The target is the flagellar biosynthesis protein FliT from Halomonas.

Target sequence: MATTTARAVLEGYTQLRRQVAIMLELARAGEWDVLIERQSGYLQLADRLRELDKAAELDDEGVQRKAELLESILADDLAIREQLLARRNELGQLMDSSRRQRDLHRSYGKQASSVVSSADDFGQGIS

Starting binder sequence: MSKKFFDIVYELADLIIELVELIEEFDDDDDFQEILEAAIKLRDKLIKSYPDNKKDLSDVLDELKGGKKKKKKKK

In silico complex, binder last:
């Protein structure tokens, strides 16, 4: 309730806002593994903030600031969900367009052509 | 109030994990039918959560402002 608790809550939401913005940029860049690592800290912040928020007493200015932060955080949260849906739909399109397009020859990570081309015919292509 | 907001935050984390797992299954050439089922479930969750989050935000903001006004009211 003291000013210290109210300040800690607003700072906590400010940090949450910063982290979700970073997560959104990672989602837009398709850096999903990095995003997962980032969200661990985001959740830790959220857990601590939830406890602080139970005890906080905010004046009118603090309530308005919190409302702004919540709006910003949830706007980015929604934008991340849009990125998740877009990536999921991309995978769905690959699956729908053709099993042939997905071509299990993609296990070609073992394909001999990469070994052969590494020798001398990289620029030859095939004709 | 705070509960709804944090539920939204935790839900996002679960959705991100589901997407990453789906991508890994796809990259590893896992069972096509399992990948398809997981993709459908994730799509349904994402589509359903979109309108719910807008309403939840409105509810969270209304509770925050309403509760503060009553507490500060001294008249």
């Amino acid at each position: 309730m003291a000013t210290t608790t109210a300040r800690a809550v607003l700072e906590g939401y400010t940090q949450l806002r910063r982290q979700v913005a970073i997560m959104l940029e990672l989602a837009r860049a398709g850096e999903w593994d990095v995003l997962i690592e980032r969200q661990s800290g985001y959740l830790q912040l959220a857990d601590r903030l939830r406890e602080l928020d139970k005890a906080a007493e905010l004046d009118d200015e603090g309530v308005q600031r919190k409302a702004e932060l919540l709006e910003s955080i949830l706007a980015d949260d929604l934008a991340i969900r849009e990125q998740l849906l877009a990536r999921r739909n991309e995978l769905g399109q690959l699956m729908d367009s053709s099993r042939r397009q997905r071509d299990l020859h993609r296990s070609y990570g073992k394909q001999a052509s990469s070994v052969v081309s590494s020798a001398d015919d990289f620029g030859q292509g095939i004709s | 109030m705070s509960k709804k907001f944090f539920d939204i935050v935790y839900e996002l984390a679960d959705l991100i994990i589901e997407l990453v797992e789906l991508i890994e299954e796809f990259d590893d050439d896992d069972d096509f039918q399992e990948i398809l089922e997981a993709a459908i479930k994730l799509r349904d969750k994402l589509i359903k959560s979109y309108p719910d989050n807008k309403k939840d935000l409105s509810d969270v903001l209304d509770e925050l402002k309403g509760g503060k006004k009553k507490k500060k009211k001294k008249k």

All structures and outcomes described here are computed predictions, and none comes from an assay.

## Mutant 1: Along the first helix

The binder with leucine in place of Met1, histidine in place of Phe5, leucine in place of Ile16 and phenylalanine in place of Ile23 shows a large predicted loss in affinity. No reliable complex emerges, so only the old contacts can be read. Phe5 lies among the target's Tyr13, Leu16, Leu70, Ile73 and Leu74, a hydrophobic patch that may suit histidine poorly, and Ile23 meets its Trp32. The starting design remains the reference, the best design so far.

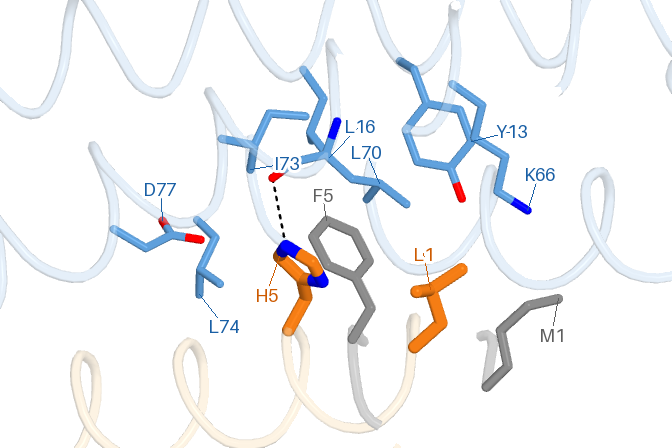
Histidine in place of Phe5 and leucine in place of Met1 near the target's Tyr13, Lys66 and Leu70, with old side chains gray, new ones orange and target residues blue. Dashes in these pictures mark polar contacts in a single prediction; the text follows the consensus of the predictions, so the two can differ.

## Mutant 2: Both helices

Probably, tryptophan in place of Phe6, serine in place of Glu11, glutamate in place of Phe32 and leucine in place of Ala39 leave the binder holding the target more tightly. Trp6 keeps the old ring's contacts with the target's Tyr13, Ala46, Leu49 and Arg50. Glu32 forms a salt bridge with the target's Arg102, and Leu39 reaches its Leu91. Together these may outweigh the lost salt bridge between Glu11 and the target's Arg81. This mutant becomes the reference.

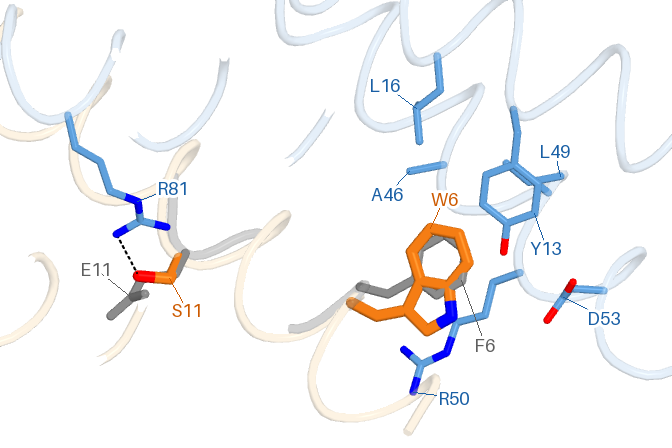
Tryptophan in place of Phe6 and serine in place of Glu11, with the target's Tyr13, Arg50 and Arg81.

## Mutant 3: Positions 11, 23 and 68

With tryptophan in place of Ser11, tyrosine in place of Ile23 and leucine in place of Lys68, predicted binding worsens sharply. Again the complex cannot be modelled with confidence, and the reference stands. Both mutants with an aromatic residue at position 23 behave this way, suggesting crowding beside the target's Trp32, although neither isolates that mutation.

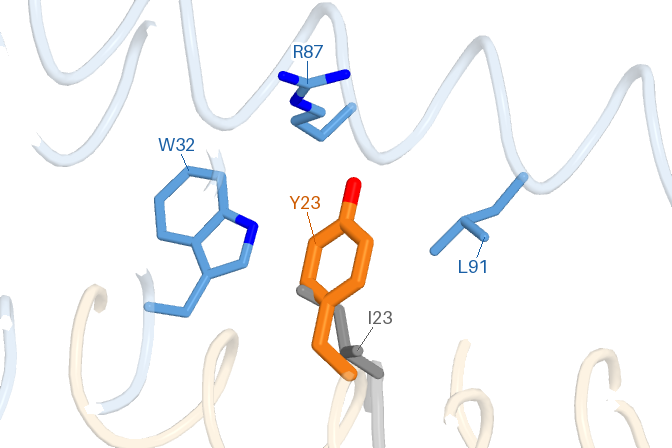
Tyrosine in place of Ile23, with the target's Trp32, Arg87 and Leu91.

## Mutant 4: Positions 20, 29, 39 and 68

The mutant with leucine in place of Val20, tryptophan in place of Asp29, glutamate in place of Leu39 and histidine in place of Lys68 suffers a large computed loss in affinity. Glu39 gains a salt bridge with the target's Arg88 but leaves Leu91 and puts a charge against Met95, perhaps a poor exchange. Leu20 loses the target's Trp32, His68 loses a salt bridge to its Asp60, and position 29 stays outside the interface. None is retained.

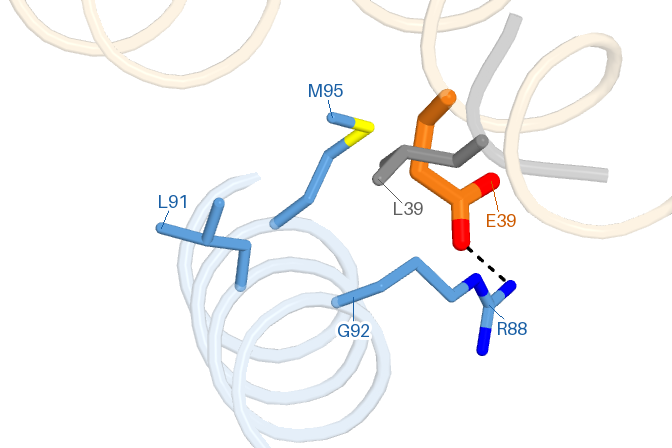
Glutamate in place of Leu39, with the target's Arg88, Leu91 and Met95.

## Mutant 5: Smaller side chains

Glycine in place of Asp29, alanine in place of Leu64 and glycine in place of Lys68 probably leave the binder attached about as tightly, and the reference is kept. Ala64 only grazes the target where leucine rested against its Val63, Lys66 and Ala67, and Gly68 gives up all the lysine's contacts. This end of the interface therefore seems to contribute little.

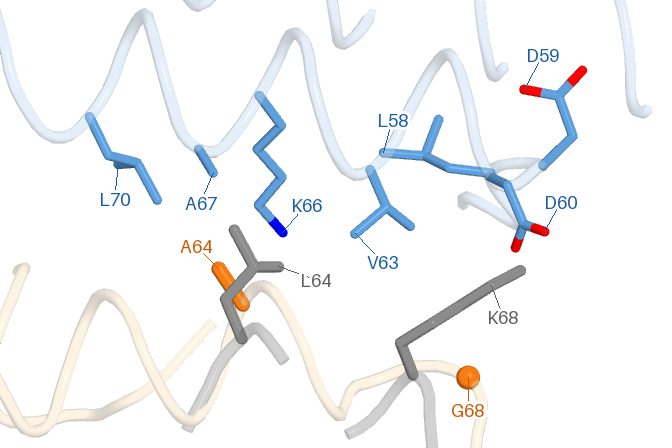
Alanine in place of Leu64 and glycine in place of Lys68, with the target's Asp60, Val63 and Ala67.

## Mutant 6: Positions 9, 17 and 26

With isoleucine in place of Val9, lysine in place of Ile17 and valine in place of Phe26, predicted binding holds. Ile9 still meets the target's Tyr42, and Lys17 its Ile36, presumably through the hydrocarbon part of the side chain. Val26 keeps the target's Leu91 but loses Leu94 and Met95, so the ring appears dispensable. The reference is unchanged.

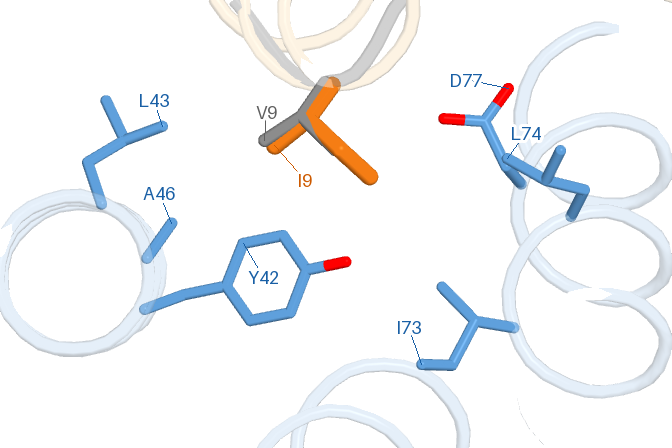
Isoleucine in place of Val9, with the target's Tyr42, Leu43 and Ile73.

## Mutant 7: Positions 13, 57 and 60

The mutant with glycine in place of Ala13, alanine in place of Leu57 and isoleucine in place of Val60 shows a predicted gain in affinity and becomes the reference. The mutated residues' contacts do not explain this: Gly13 largely withdraws from the target's Gln39 and Leu43, Ala57 keeps its Leu74, and Ile60 loses it. The helices may settle differently, since the binder's Ile47 and Leu61 now reach the target's Leu85 and Leu70, respectively.

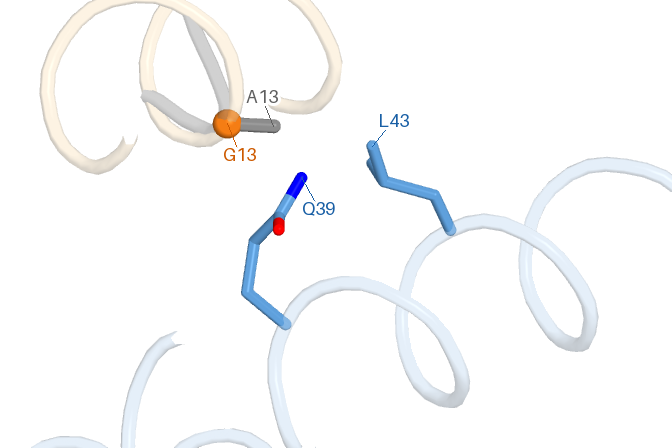
Glycine in place of Ala13, with the target's Gln39 and Leu43.

## Mutant 8: Positions 3, 39 and 46

Alanine in place of Lys3, alanine in place of Leu39 and glutamate in place of Leu46 are expected to leave the binder far less tightly bound, and are discarded. Position 3 is marginal either way. Ala39 no longer reaches the target's Leu91 or Met95, while Glu46 loses its Leu84 and sets a carboxylate against Leu85. Weakening both hydrophobic patches is a plausible cause.

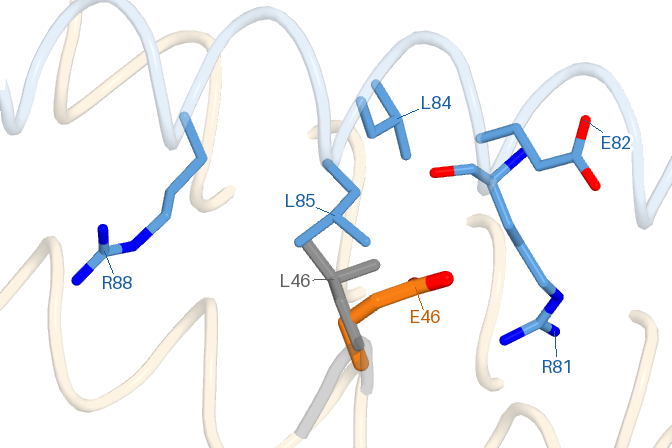
Glutamate in place of Leu46, with the target's Leu84, Leu85 and Arg88.

## Mutant 9: Positions 11, 12, 15 and 26

With phenylalanine in place of Ser11, asparagine in place of Leu12, glutamine in place of Leu15 and methionine in place of Phe26, modelled binding worsens, so the reference stays. Phe11 cannot make the hydrogen bond that serine now offers the target's Arg81. Asn12 bonds to the backbone of the target's Asp77 but loses Ile80, which may cost hydrophobic burial. Gln15 remains peripheral, and Met26 loses the target's Leu94.

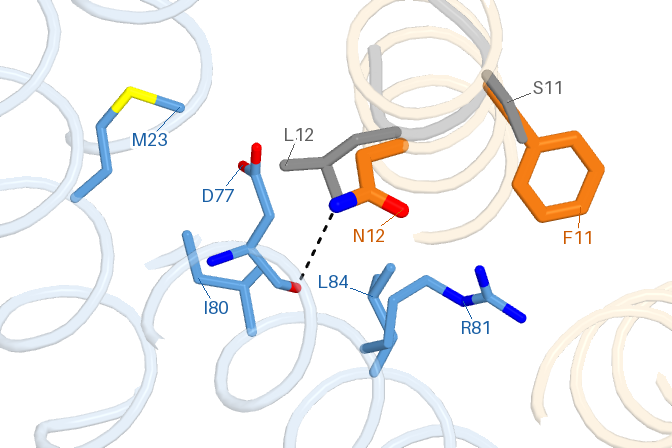
Asparagine in place of Leu12 and phenylalanine in place of Ser11, with the target's Asp77, Ile80 and Arg81.

## Mutant 10: Positions 5, 10 and 15

The mutant with tryptophan in place of Phe5, phenylalanine in place of Tyr10 and glutamine in place of Leu15 has lower predicted affinity and is set aside. Phe10 lies against the target's Leu43, Ala46 and Arg50 but lacks the hydroxyl that bonded to Asp47. Trp5 loses the target's Leu16. Gln15 gains a hydrogen bond to its Arg81, yet also occurs in the previous weakened mutant and may share responsibility.

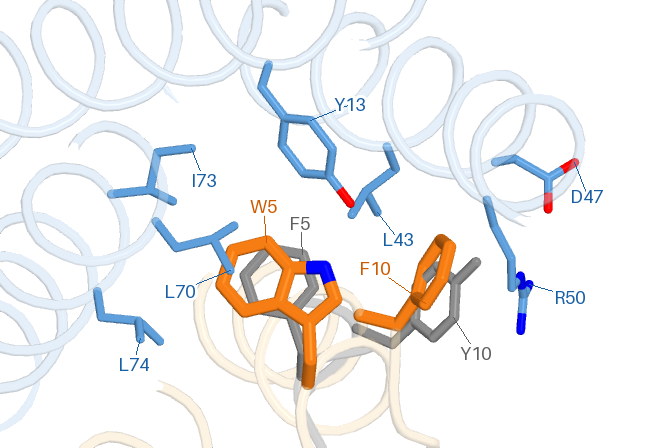
Tryptophan in place of Phe5 and phenylalanine in place of Tyr10, with the target's Tyr13, Asp47 and Leu70.

## Mutant 11: Position 53 and the tail

Probably, valine in place of Asn53 and asparagine in place of both Lys74 and Lys75 leave the binder gripping the target more tightly. Asn53 makes only glancing contact, whereas Val53 rests against the target's Leu78 and Arg81. This added nonpolar contact is the likeliest explanation, since the tail makes no stable contact, though its reduced charge could matter. All three mutations enter the reference.

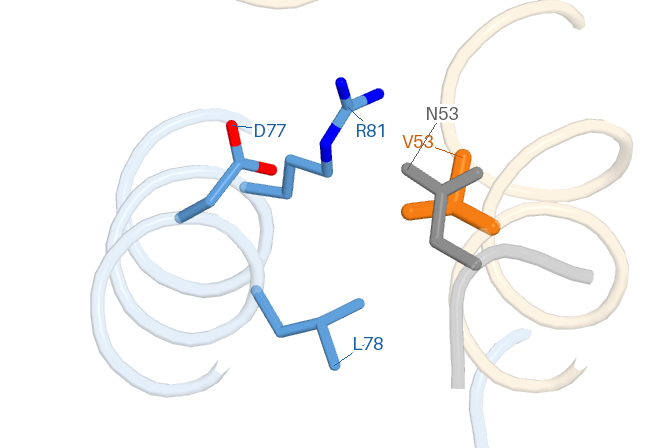
Valine in place of Asn53, with the target's Asp77, Leu78 and Arg81.

## Mutant 12: Positions 9, 35, 36 and 50

With isoleucine in place of Val9, valine in place of Ile35, glutamate in place of Leu36 and histidine in place of Tyr50, computed binding holds and the reference stands. Ile9 and Val35 keep their partners. Glu36 pairs with the target's Arg99 but approaches its Asp96, effects that may cancel. His50 loses the target's Arg81 while preserving the hydrogen bond to Glu82.

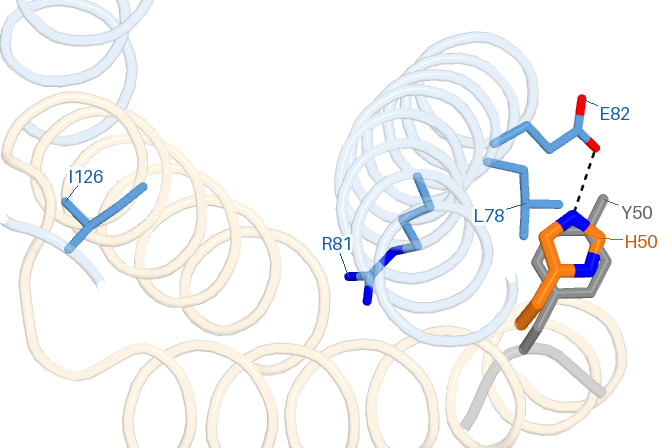
Histidine in place of Tyr50, with the target's Leu78, Arg81 and Glu82.

## Mutant 13: The second helix

The mutant with alanine in place of Leu36, methionine in place of Leu39 and lysine in place of Leu46 shows a steep predicted loss in affinity and is dropped. Ala36 scarcely reaches the target, and Met39 exchanges the target's Arg88 and Leu91 for Met95. Lys46 abandons its Leu84 and Leu85 altogether. Either charge at position 46 thus accompanies a large loss, although position 39 changes on both occasions.

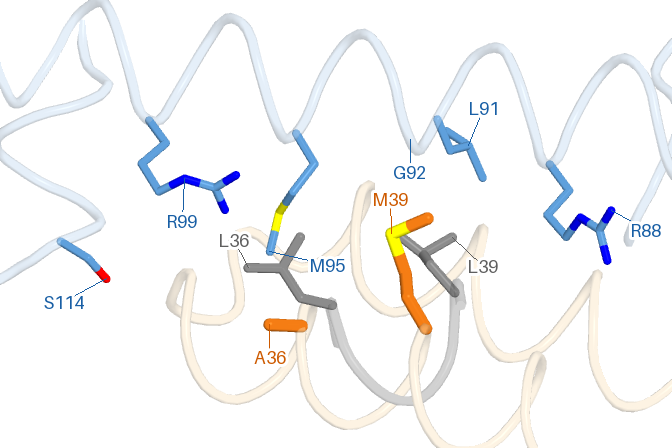
Methionine in place of Leu39 and alanine in place of Leu36, with the target's Leu91, Met95 and Arg99.

## Mutant 14: Positions 52 to 54

Phenylalanine in place of Asp52, threonine in place of Val53 and glutamate in place of Lys54 probably leave the binder much less tightly attached, and none is kept. Phe52 makes no lasting contact, and Glu54 still touches the target's Leu78. Threonine resembles valine in shape but is polar, and it loses Leu78. This supports a nonpolar requirement at position 53, though the neighbouring charge changes may contribute.

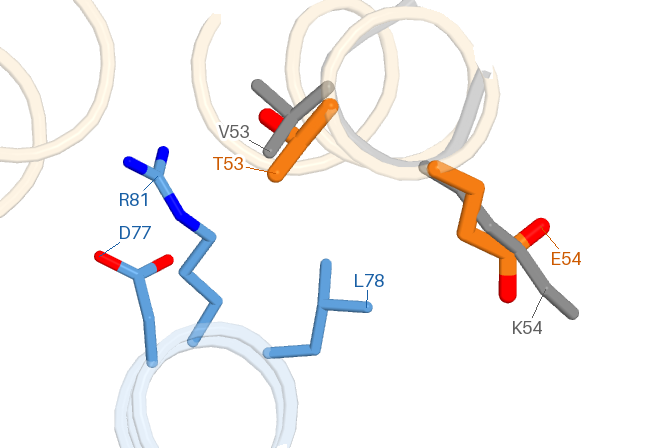
Threonine in place of Val53 and glutamate in place of Lys54, with the target's Leu78 and Arg81.

## Mutant 15: Basic side chains

With arginine in place of Leu39, lysine in place of Ala57 and arginine in place of Lys65, predicted binding worsens greatly, leaving the reference as it is. Arg39 forms a salt bridge with the target's Asp96 but loses Leu91 and approaches Arg88 and Arg99, where repulsion is likely. Lys57 adds contact with the target's Glu71, and Arg65 preserves the salt bridge to that residue.

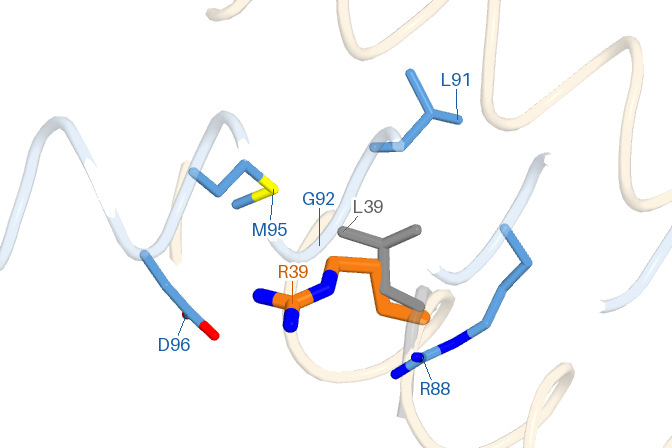
Arginine in place of Leu39, with the target's Arg88, Leu91 and Asp96.

## Mutant 16: Hydrophobic exchanges

The mutant with tryptophan in place of Phe5, leucine in place of Ile23 and phenylalanine in place of Leu42 shows essentially no change in predicted affinity and is not adopted. Leu23 keeps the target's Trp32 and adds Arg87 and Leu91, while Phe42 stays against its Arg88. Trp5 again loses the target's Leu16, but its tolerance here points toward positions 10 and 15 as the source of the loss in mutant 10.

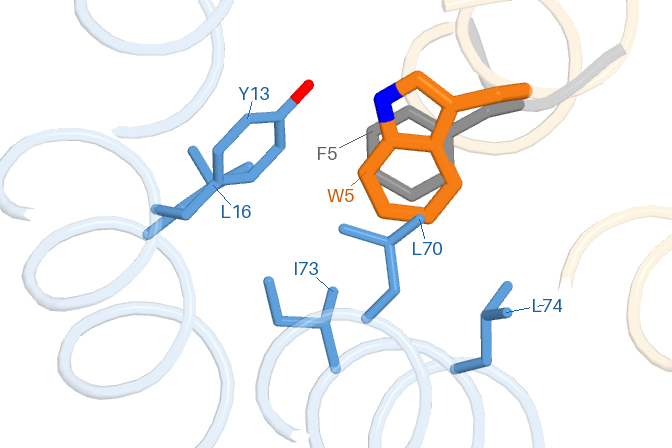
Tryptophan in place of Phe5, with the target's Tyr13, Leu16 and Leu74.

## Mutant 17: Positions 1, 26, 43 and 64

Asparagine in place of Met1, valine in place of Phe26, glutamate in place of Arg43 and isoleucine in place of Leu64 are expected to leave the binder bound about as tightly, so the reference persists. Glu43 turns a like-charge encounter with the target's Arg88 into a salt bridge. Any benefit may be offset as Asn1 and Ile64 lose the target's Leu70 and Val26 loses its Leu94.

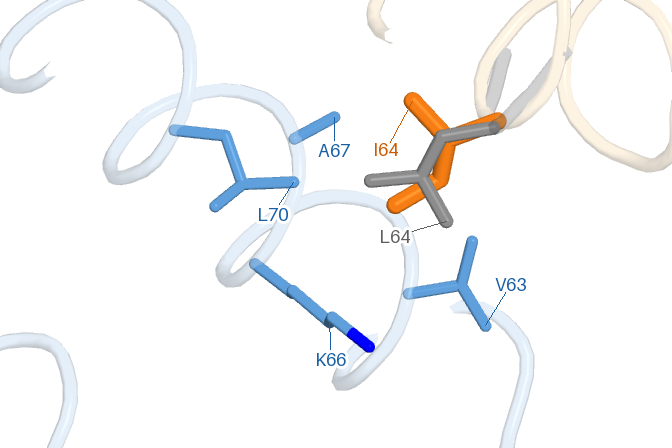
Isoleucine in place of Leu64, with the target's Val63, Ala67 and Leu70.

## Mutant 18: Positions 33, 36 and 50

With serine in place of Gln33, valine in place of Leu36 and leucine in place of Tyr50, predicted binding holds and the reference is retained. Position 33 is outside the interface, and Val36 keeps the target's Met95 while losing Arg99. Leu50 still covers the target's Leu78, Arg81 and Glu82 without a hydrogen bond, suggesting that the bond is dispensable.

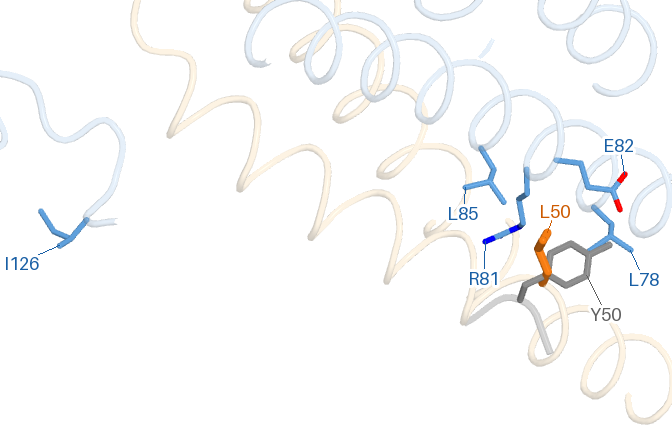
Leucine in place of Tyr50, with the target's Leu78, Arg81 and Glu82.

## What the predictions favor

The best design is mutant 11, which also carries the mutations of mutants 2 and 7. Its interface is modelled confidently, and its predicted binding is far better than that of the starting design.

Final binder sequence: MSKKFWDIVYSLGDLIIELVELIEEFDDDDDEQEILEALIKLRDKLIKSYPDVKKDASDILDELKGGKKKKKKNN

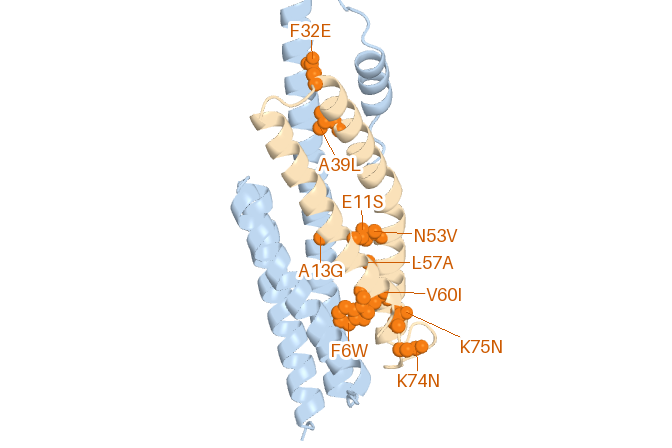
The whole final complex, with the target pale blue, the binder pale orange and side chains that differ from the start as orange spheres.

Because the mutations come in groups, individual preferences remain inferences. On the binder's first helix, the predictions favor large aromatics at positions 5 and 6 near the target's Tyr13, leucine at 12 against its Ile80, and an aliphatic residue at 23 beside its Trp32. Tyr10 and Ser11 supply hydrogen bonds to the target's Asp47 and Arg81. On the second helix, they favor leucine at 39 against the target's Leu91, leucine at 46 against its Leu84 and Leu85, and valine at 53 against its Leu78, with Glu32 facing its Arg99 and Arg102.

Binder positions 9, 26, 36, 50 and 64 tolerate some variation. The predictions argue against aromatics at 11 or 23, polar residues at 12, 15 or 53, and charges at 39 or 46, even where the new charge gains a salt bridge.